# Fitting a nanobody to a Streptomyces ATPase domain

A surface that mixes leucine and valine with charged side chains poses a double problem: a binder must cover the hydrocarbon without stranding the polar groups. This site, on a histidine kinase/HSP90-like ATPase domain-containing protein from Streptomyces, spreads that mixture over a helix, a strand and a proline-rich tail.

Target sequence: MLLRTEFDAGGLPLLRSLVEEVGLRTGLAGAVRGALVQAVAEIAADAVEHGSGAGTVGIRSLDGALCCEVTEHGPGATAERSAGLGPRLAEALVTAPGAGGGRVRVHGTARGTSTTLSVPLPASATAPPATAPPAR

Starting nanobody: QWQLVESGGGLVQAGGSLRLSCTASGFTASTRLTGWYRQTAGNEREWVASITSTGTINYADSVKGRFTISRDNAKNTVYLQMNSLKPEDTAVYYCATFLFDGDYHLSWGQGTPVTVSS

A model of the two together, with the target as the first chain:
């Protein structure tokens, strides 16, 4: 797990900054990183609007991709399509030419919505290092 | 070991200004997302402002136009210039930086109290 953080409406700008930092440290090219940041921002904004006003972002590296999961709590959307345009805009961003061939999936339940998205990591990318090593 | 140390808090009248400082030791602050948070009694910490490793700056809506985040790389220090202070800005202000420790998360300083009197 590279990032696990909570967010609310007031913290959406911070969330964008955190996702950008993870993208930088995992070696995403600028276009792919920009697409990822904007896609997560759109999903998170949509999640705040349709949930209790808060959600969680989890980011991990898996099988050569950077994978983000945005989870919202509240009255569930349908499993197929949620209200709002966030996931559709996110999909357009990460599937665009030059964005690396990402994908987005939405899972709605009675308790909330989970949206996952991924973008490919560069072939030479590794798990991000720890920040400047603390003295243990 | 690494640390974040906040300073510059105090008592000020409404409409006044303060500059908070956050000095990092044991790591280079400019290579990390660094930000300011504040906490009032009985509430969760509230994000105020942040600056990324690439220099991207963001502010909470409640402070936009009044607060300015900046950094001095030679001093390994991040500043929060707070102008046009209001009683609602009364809080303990914390510096935080993005740190990997099994997960990426924000790591905190000890806080510096700010009181804005009406």
């Amino acid at each position: 797990m590279l990032l696990r953080t909570e967010f609310d409406a007031g913290g959406l700008p911070l969330l964008r900054s955190l996702v950008e930092e993870v993208g930088l440290r995992t070696g995403l090219a600028g276009a792919v990183r920009g697409a990822l940041v904007q896609a997560v921002a759109e999903i998170a904004a949509d999640a705040v609007e349709h949930g209790s006003g808060a959600g969680t972002v989890g980011i991990r590296s898996l099988d050569g991709a950077l994978c983000c999961e945005v989870t919202e709590h509240g009255p569930g959307a349908t499993a197929e399509r949620s209200a709002g345009l966030g996931p559709r805009l996110a999909e357009a961003l990460v599937t665009a030419p030059g964005a690396g061939g990402g994908r987005v999936r939405v899972h709605g339940t009675a308790r909330g919505t989970s949206t996952t998205l991924s973008v490919p990591l560069p072939a030479s990318a590794t798990a991000p290092p720890a920040t400047a090593p603390p003295a243990r | 070991q690494w640390q974040l140390v906040e300073s510059g808090g105090g008592l000020v009248q409404a409409g006044g200004s303060l500059r908070l400082s956050c000095t990092a030791s044991g790591f280079t602050a400019s290579t990390r997302l660094t930000g300011w948070y504040r906490q009032t009694a009985g509430n969760e910490r509230e994000w105020v402002a942040s600056i990324t490793s690439t220099g991207t700056i963001n502010y909470a809506d409640s402070v936009k136009g009044r607060f300015t985040i900046s950094r001095d790389n030679a001093k390994n220090t991040v500043y929060l210039q707070m102008n046009s202070l209001k009683p609602e800005d009364t809080a303990v202000y914390y510096c935080a930086t993005f740190l990997f420790d099994g997960d990426y998360h924000l790591s905190w300083g000890q806080g510096t109290p700010v009181t804005v009197s009406s």

Numbering is sequential along each chain and follows no antibody scheme. All structures here are computed, and outcomes come from scoring their interfaces rather than from measurement. Each variant is compared with the current lead, initially the starting nanobody.

## T52N, N58H and F98T

Together, T52N, N58H and F98T are predicted to be deleterious. In the current lead, binder T52 and N58 meet target S17, while binder F98 lies against target L3, L18, E21 and V22. Threonine probably covers that patch poorly, but the variant cannot be placed reliably and no change is isolated.

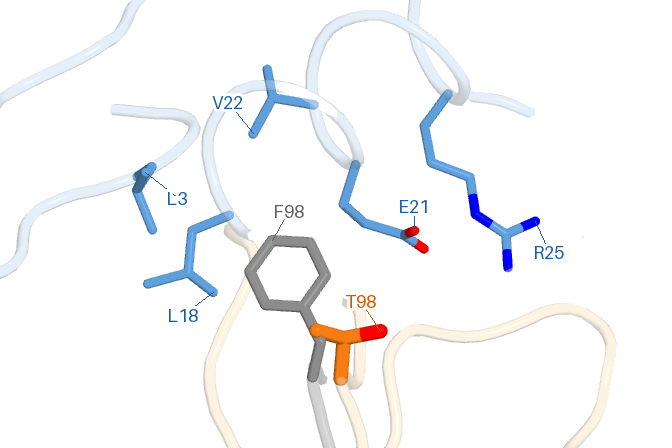
F98T is shown with the old side chain gray, the new one orange, and target L3, L18, E21, V22 and R25 blue. Here and below, any dashes link polar atoms that lie close in one sampled model; some don't hold up in repeat predictions, and the text doesn't count them.

## L33R, D103R and Y104I

With L33R, D103R and Y104I, predicted affinity decreases. Binder L33 originally rests on the target helix, D103 grazes target M1 and L2, and Y104 contacts target L2, R25 and P128. The new geometry is uncertain; lost packing or added positive charge could contribute.

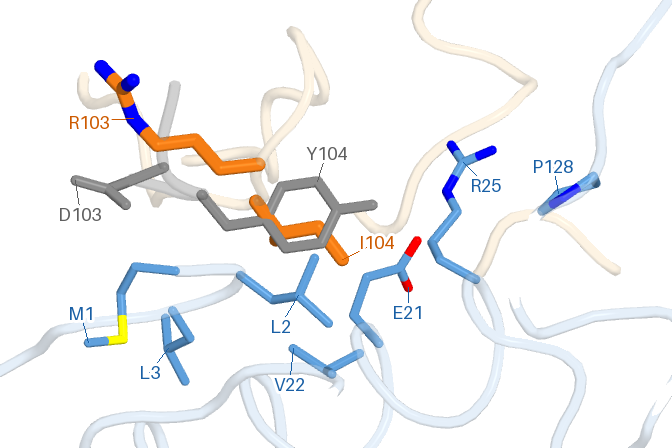
Y104I and D103R appear near target M1, L2, R25 and P128.

## L33N

L33N alone is expected to give a weaker binder. The leucine, in CDR1, sits against target S17, L18 and E21. No dependable pose emerges, but asparagine is similar in size and polar, suggesting that nonpolar character matters here.

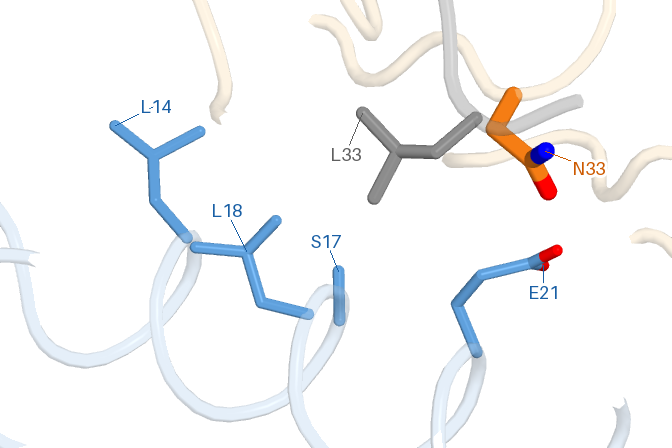
L33N is shown with target L14, S17, L18 and E21.

## F100D, G102D and Y104F

The combination F100D, G102D and Y104F is inferior by the score. These CDR3 changes remove the ring resting on target A130 and a hydroxyl that may supply the hydrogen bond to target R25. They also add carboxylates, which are costly to bury. The resulting contacts are unresolved.

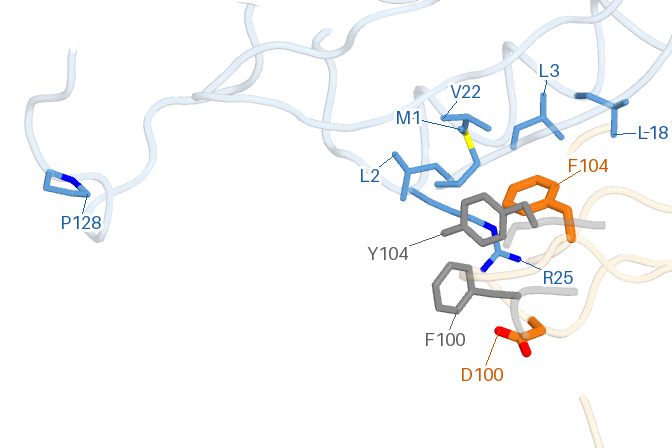
Y104F and F100D appear with target L2, V22, R25 and P128.

## T52Y, T56S and L99N

T52Y, T56S and L99N are jointly predicted to be harmful. Binder T52 lies against target S17, whereas T56 and L99 only brush target E20 and T131, respectively. Tyrosine might crowd the helix, though there is no trustworthy pose to check.

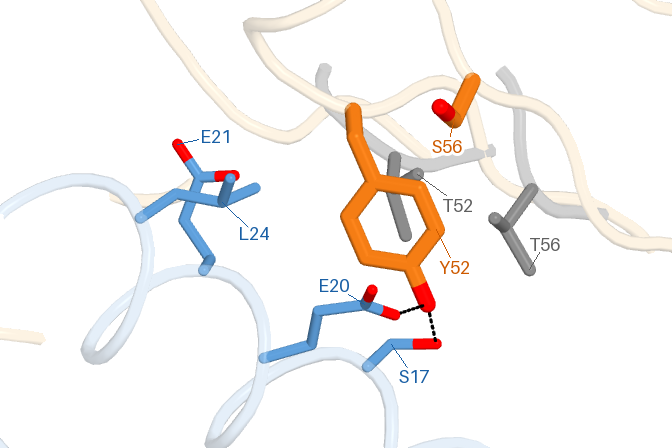
T52Y and T56S are drawn with target S17, E20, E21 and L24.

## G26I

G26I lowers predicted affinity. This CDR1 glycine scarcely reaches target P133, and the variant's placement is uncertain, so contacts do not explain the result. Isoleucine may restrict a backbone shape that glycine permits.

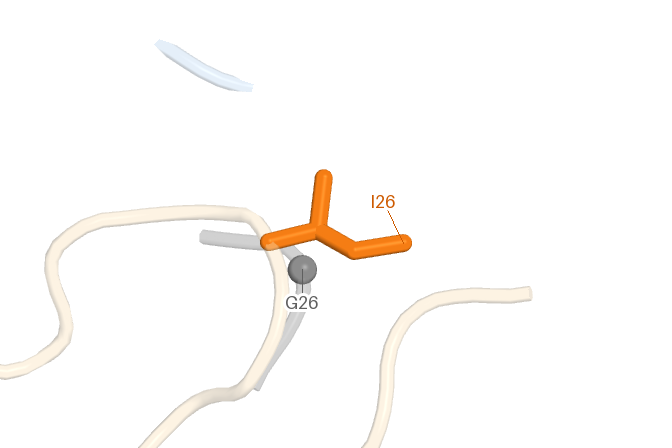
G26I is shown with no target residue close enough to draw.

## F27V, N58P and G102A

The variant carrying F27V, N58P and G102A is expected to bind more weakly. Binder F27 and G102 have little or no target contact, but N58 touches target P13 and hydrogen-bonds to target S17. Proline cannot reproduce that bond, a plausible but unisolated cause, and the new pose is unclear.

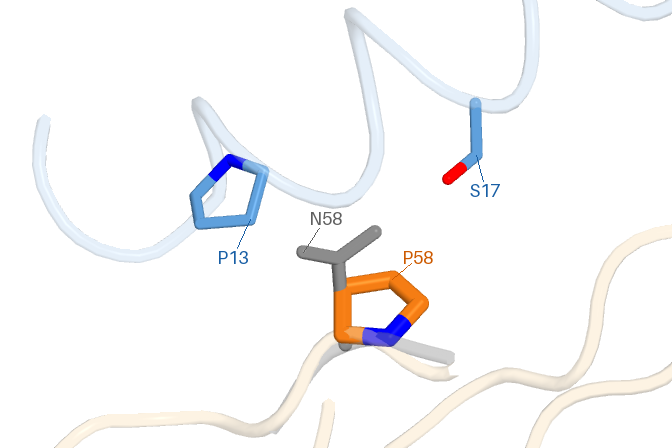
N58P appears with target P13 and S17, the variant overlaid on the earlier pose.

## F100Q

F100Q is predicted to be deleterious. Binder F100 rests on target A130, and its backbone hydrogen-bonds to target T131. Glutamine retains those backbone groups, which points to the missing ring, although the variant has no reliable placement.

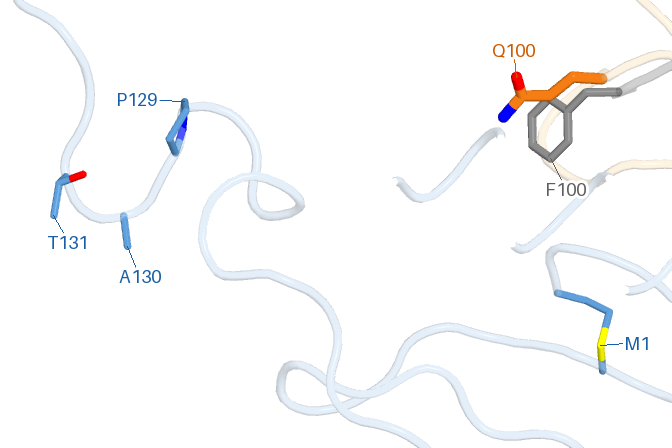
F100Q is drawn with target M1, P129, A130 and T131.

## F100R

Predicted affinity decreases with F100R. Arginine is long and charged, and its contacts cannot be assigned confidently. Taken with glutamine, it suggests that the alanine- and proline-rich tail prefers a flat, less polar partner.

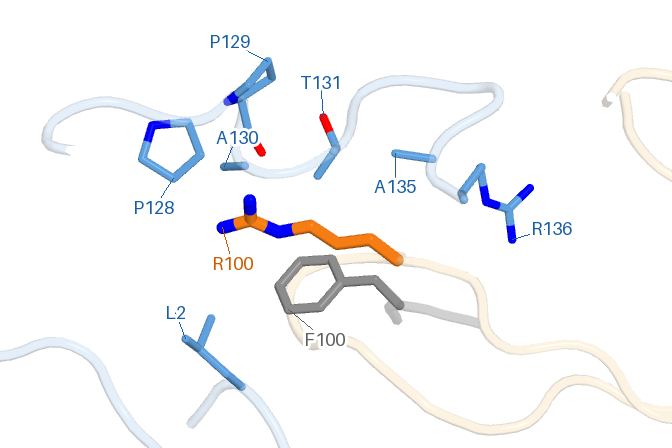
F100R appears with target L2, P128 through T131, A135 and R136.

## T31R, R32Q and L33K

T31R, R32Q and L33K make a variant that is inferior by the score. Binder R32 no longer brings a like charge near target R25, but positive charges arrive on either side and the helix-facing leucine disappears. These costs may outweigh any relief; the pose is undetermined.

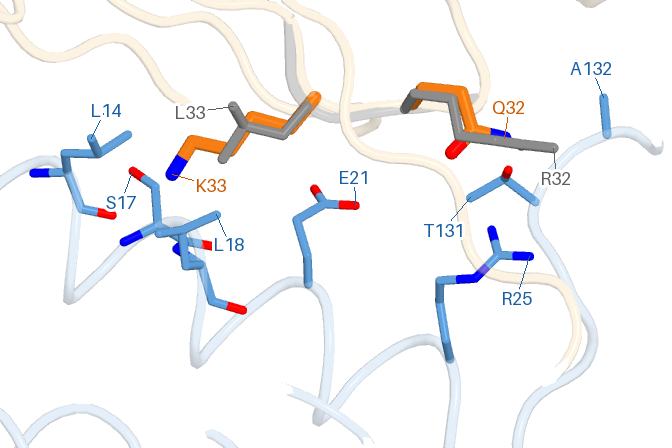
L33K and R32Q, overlaid on the earlier pose, appear with target L18, E21, R25 and T131.

## F98L, F100D and Y104L

Combining F98L, F100D and Y104L is predicted to be harmful. CDR3 loses rings that together touch the target's strand, helix and tail. Leucine preserves hydrophobicity without the flat shape, but with no credible pose, the aspartate could equally be responsible.

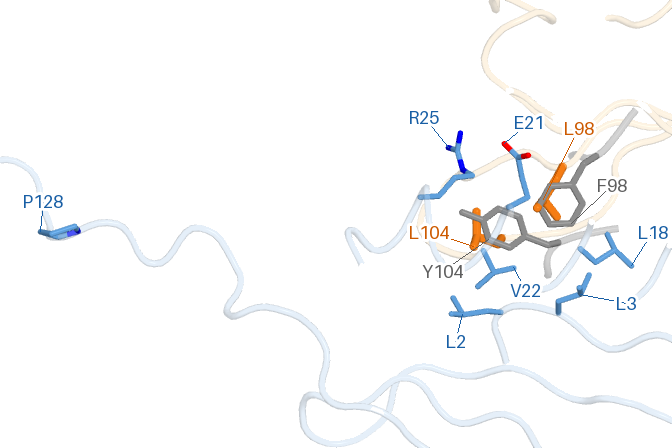
Y104L and F98L are shown with target L2, L3, L18, V22 and R25.

## S50L, F100L and G102W

S50L, F100L and G102W yield a weaker predicted binder. Binder S50 only skims target L14 and S17, and G102 has no stable partner. Added bulk at either position, or loss of the ring on target A130, may matter; the new arrangement is uncertain.

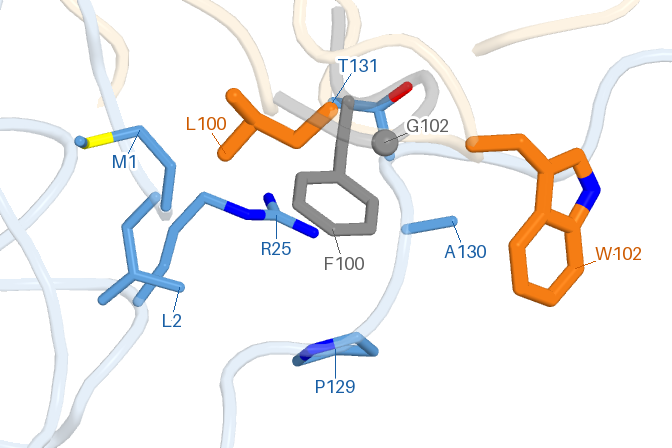
F100L and G102W, overlaid on the earlier pose, appear with target L2, R25, A130 and T131.

## Y104K

Y104K is predicted to be beneficial and becomes the current lead. The tyrosine pairs backbones with target L2, lies against target L2, R25 and P128, and hydrogen-bonds to R25. Lysine keeps no steady contact.

Instead, the pose shifts. The backbone of binder L33 bonds to target E21, binder L99 meets target P133, and binder F100 reaches target E21, while some contacts disappear, including binder Y37 with target L14. Any advantage seems to come from this rearrangement.

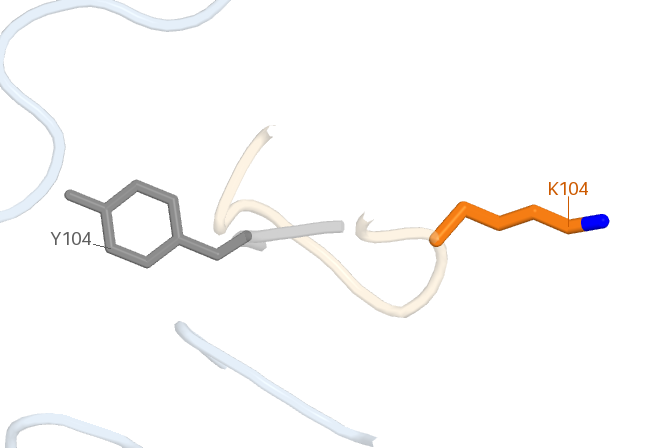
Y104K is shown with the old binder overlaid on the new pose and no target residue close enough to draw.

## T31D, D103S and K104Y

With T31D, D103S and K104Y, predicted affinity increases, and all three carry forward. The pose moves again. The restored tyrosine pairs backbones with target L2 and covers target L2, V22, R25 and P128. Binder position 103 trades a salt bridge with target R4 for packing against target L2.

The backbone of binder D31 hydrogen-bonds to target R25, and the charge of binder R32 no longer sits close to that arginine. An acidic residue may suit this neighborhood, but the credit cannot be divided.

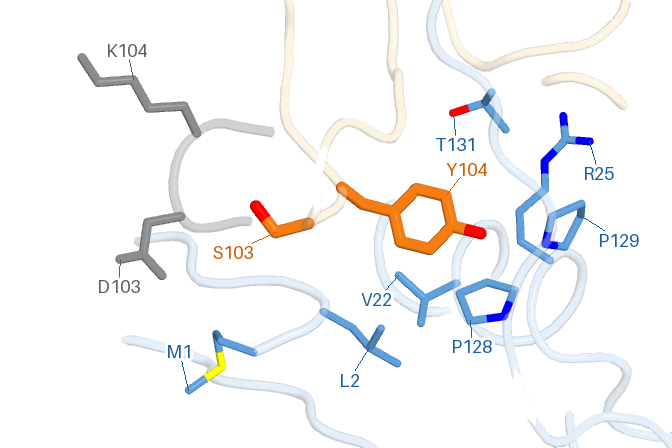
K104Y and D103S appear with target L2, V22, R25 and P128, the old binder overlaid on the new pose.

## Y104I

Y104I is predicted to be strongly deleterious. Branched isoleucine may be unable to span target L2, V22, R25 and P128 as the ring does, and no convincing pose results. Ring loss cannot be the whole explanation, since lysine is favored in an earlier background with a shifted pose.

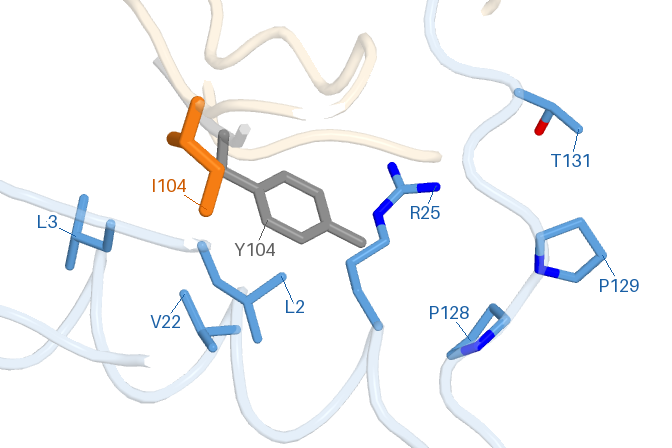
Y104I is drawn with target L2, V22, R25 and P128.

## R32H, F98Y and Y104F

The variant with R32H, F98Y and Y104F is superior by the score and becomes the current lead. Binder H32 rests against target T131, replacing arginine's hydrogen bond to that backbone. Binder Y98 keeps target L3 and L18 but gives up E21 and V22. Binder F104 retains backbone pairing with target L2 and packing against target V22 and R25.

Elsewhere, binder L33 regains target L18, and binder F100 gains target L2 and R25. The rings may fit better as a group, though no single change is shown to be responsible.

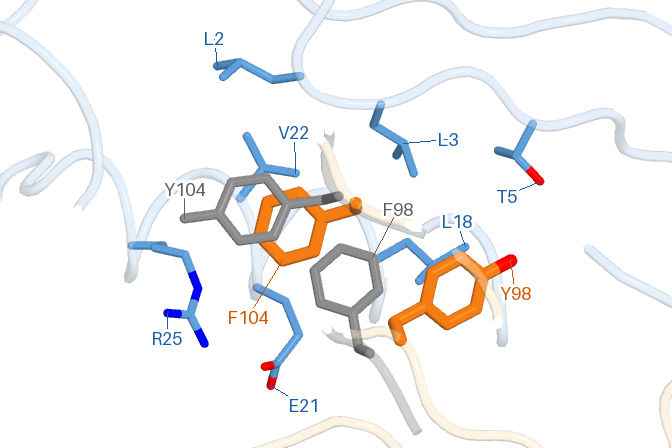
Y104F and F98Y appear with target L2, L3, L18, V22 and R25.

## S53T, Y98F and F100Y

S53T, Y98F and F100Y are together predicted to be neutral, so the current lead stays. Binder T53 keeps serine's hydrogen bonds to target E21 and adds packing there. Binder F98 contacts target L14 and L18 in place of L3 and L18, while binder F104 picks up target L3. Binder Y100 retains target R25 but loses L2, P128 and the bonds to T131. Gains and losses may cancel.

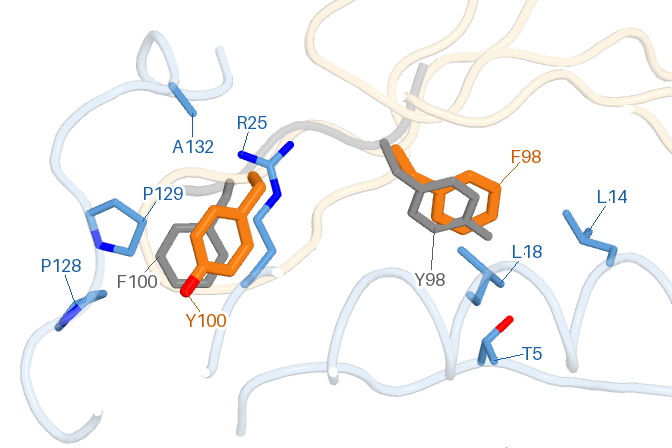
F100Y and Y98F are shown with target L14, L18, R25 and P128.

## The resulting design

The best design overall carries T31D, R32H, F98Y, D103S and Y104F. It is far superior to the start by the score, and its interface is predicted with moderate confidence.

Final nanobody: QWQLVESGGGLVQAGGSLRLSCTASGFTASDHLTGWYRQTAGNEREWVASITSTGTINYADSVKGRFTISRDNAKNTVYLQMNSLKPEDTAVYYCATYLFDGSFHLSWGQGTPVTVSS

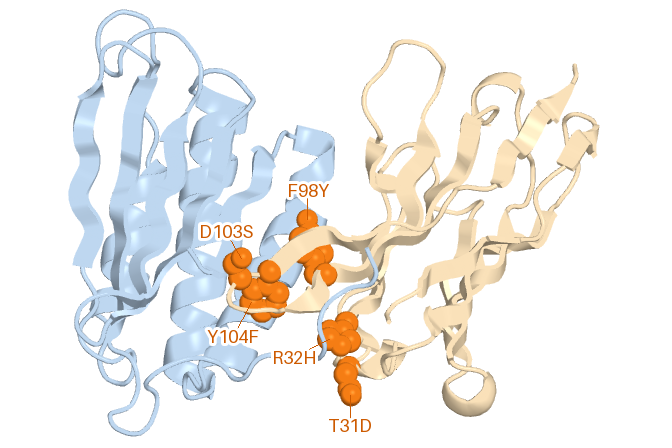
The whole complex shows the target in pale blue, the binder in pale orange, and side chains differing from the start as orange spheres.

## What this target wants from a binder

Along the helix, the predictions favor nonpolar cover with polar partners alongside. Binder L33 lies over target L14, S17, L18 and E21, while small polar residues at binder 53 and 58 hydrogen-bond to target E21 and S17, respectively. Framework W47 covers target P13 and L14, and framework W2 lies along the tail, although neither is varied.

In CDR3, the predictions favor aromatic rings: at 98 against target L3 and L18, at 100 against target L2, R25 and P128, and at 104 against target V22 and R25. Backbone hydrogen bonds to target L2 and T131 accompany them. The favored design also has aspartate at binder 31, histidine at 32 and serine at 103, each supported only in combination.

The single changes argue against asparagine at binder 33, glutamine or arginine at 100, and isoleucine at 26 or especially 104. Lysine at 104 is the exception to the aromatic pattern, and its predicted benefit comes with a different pose.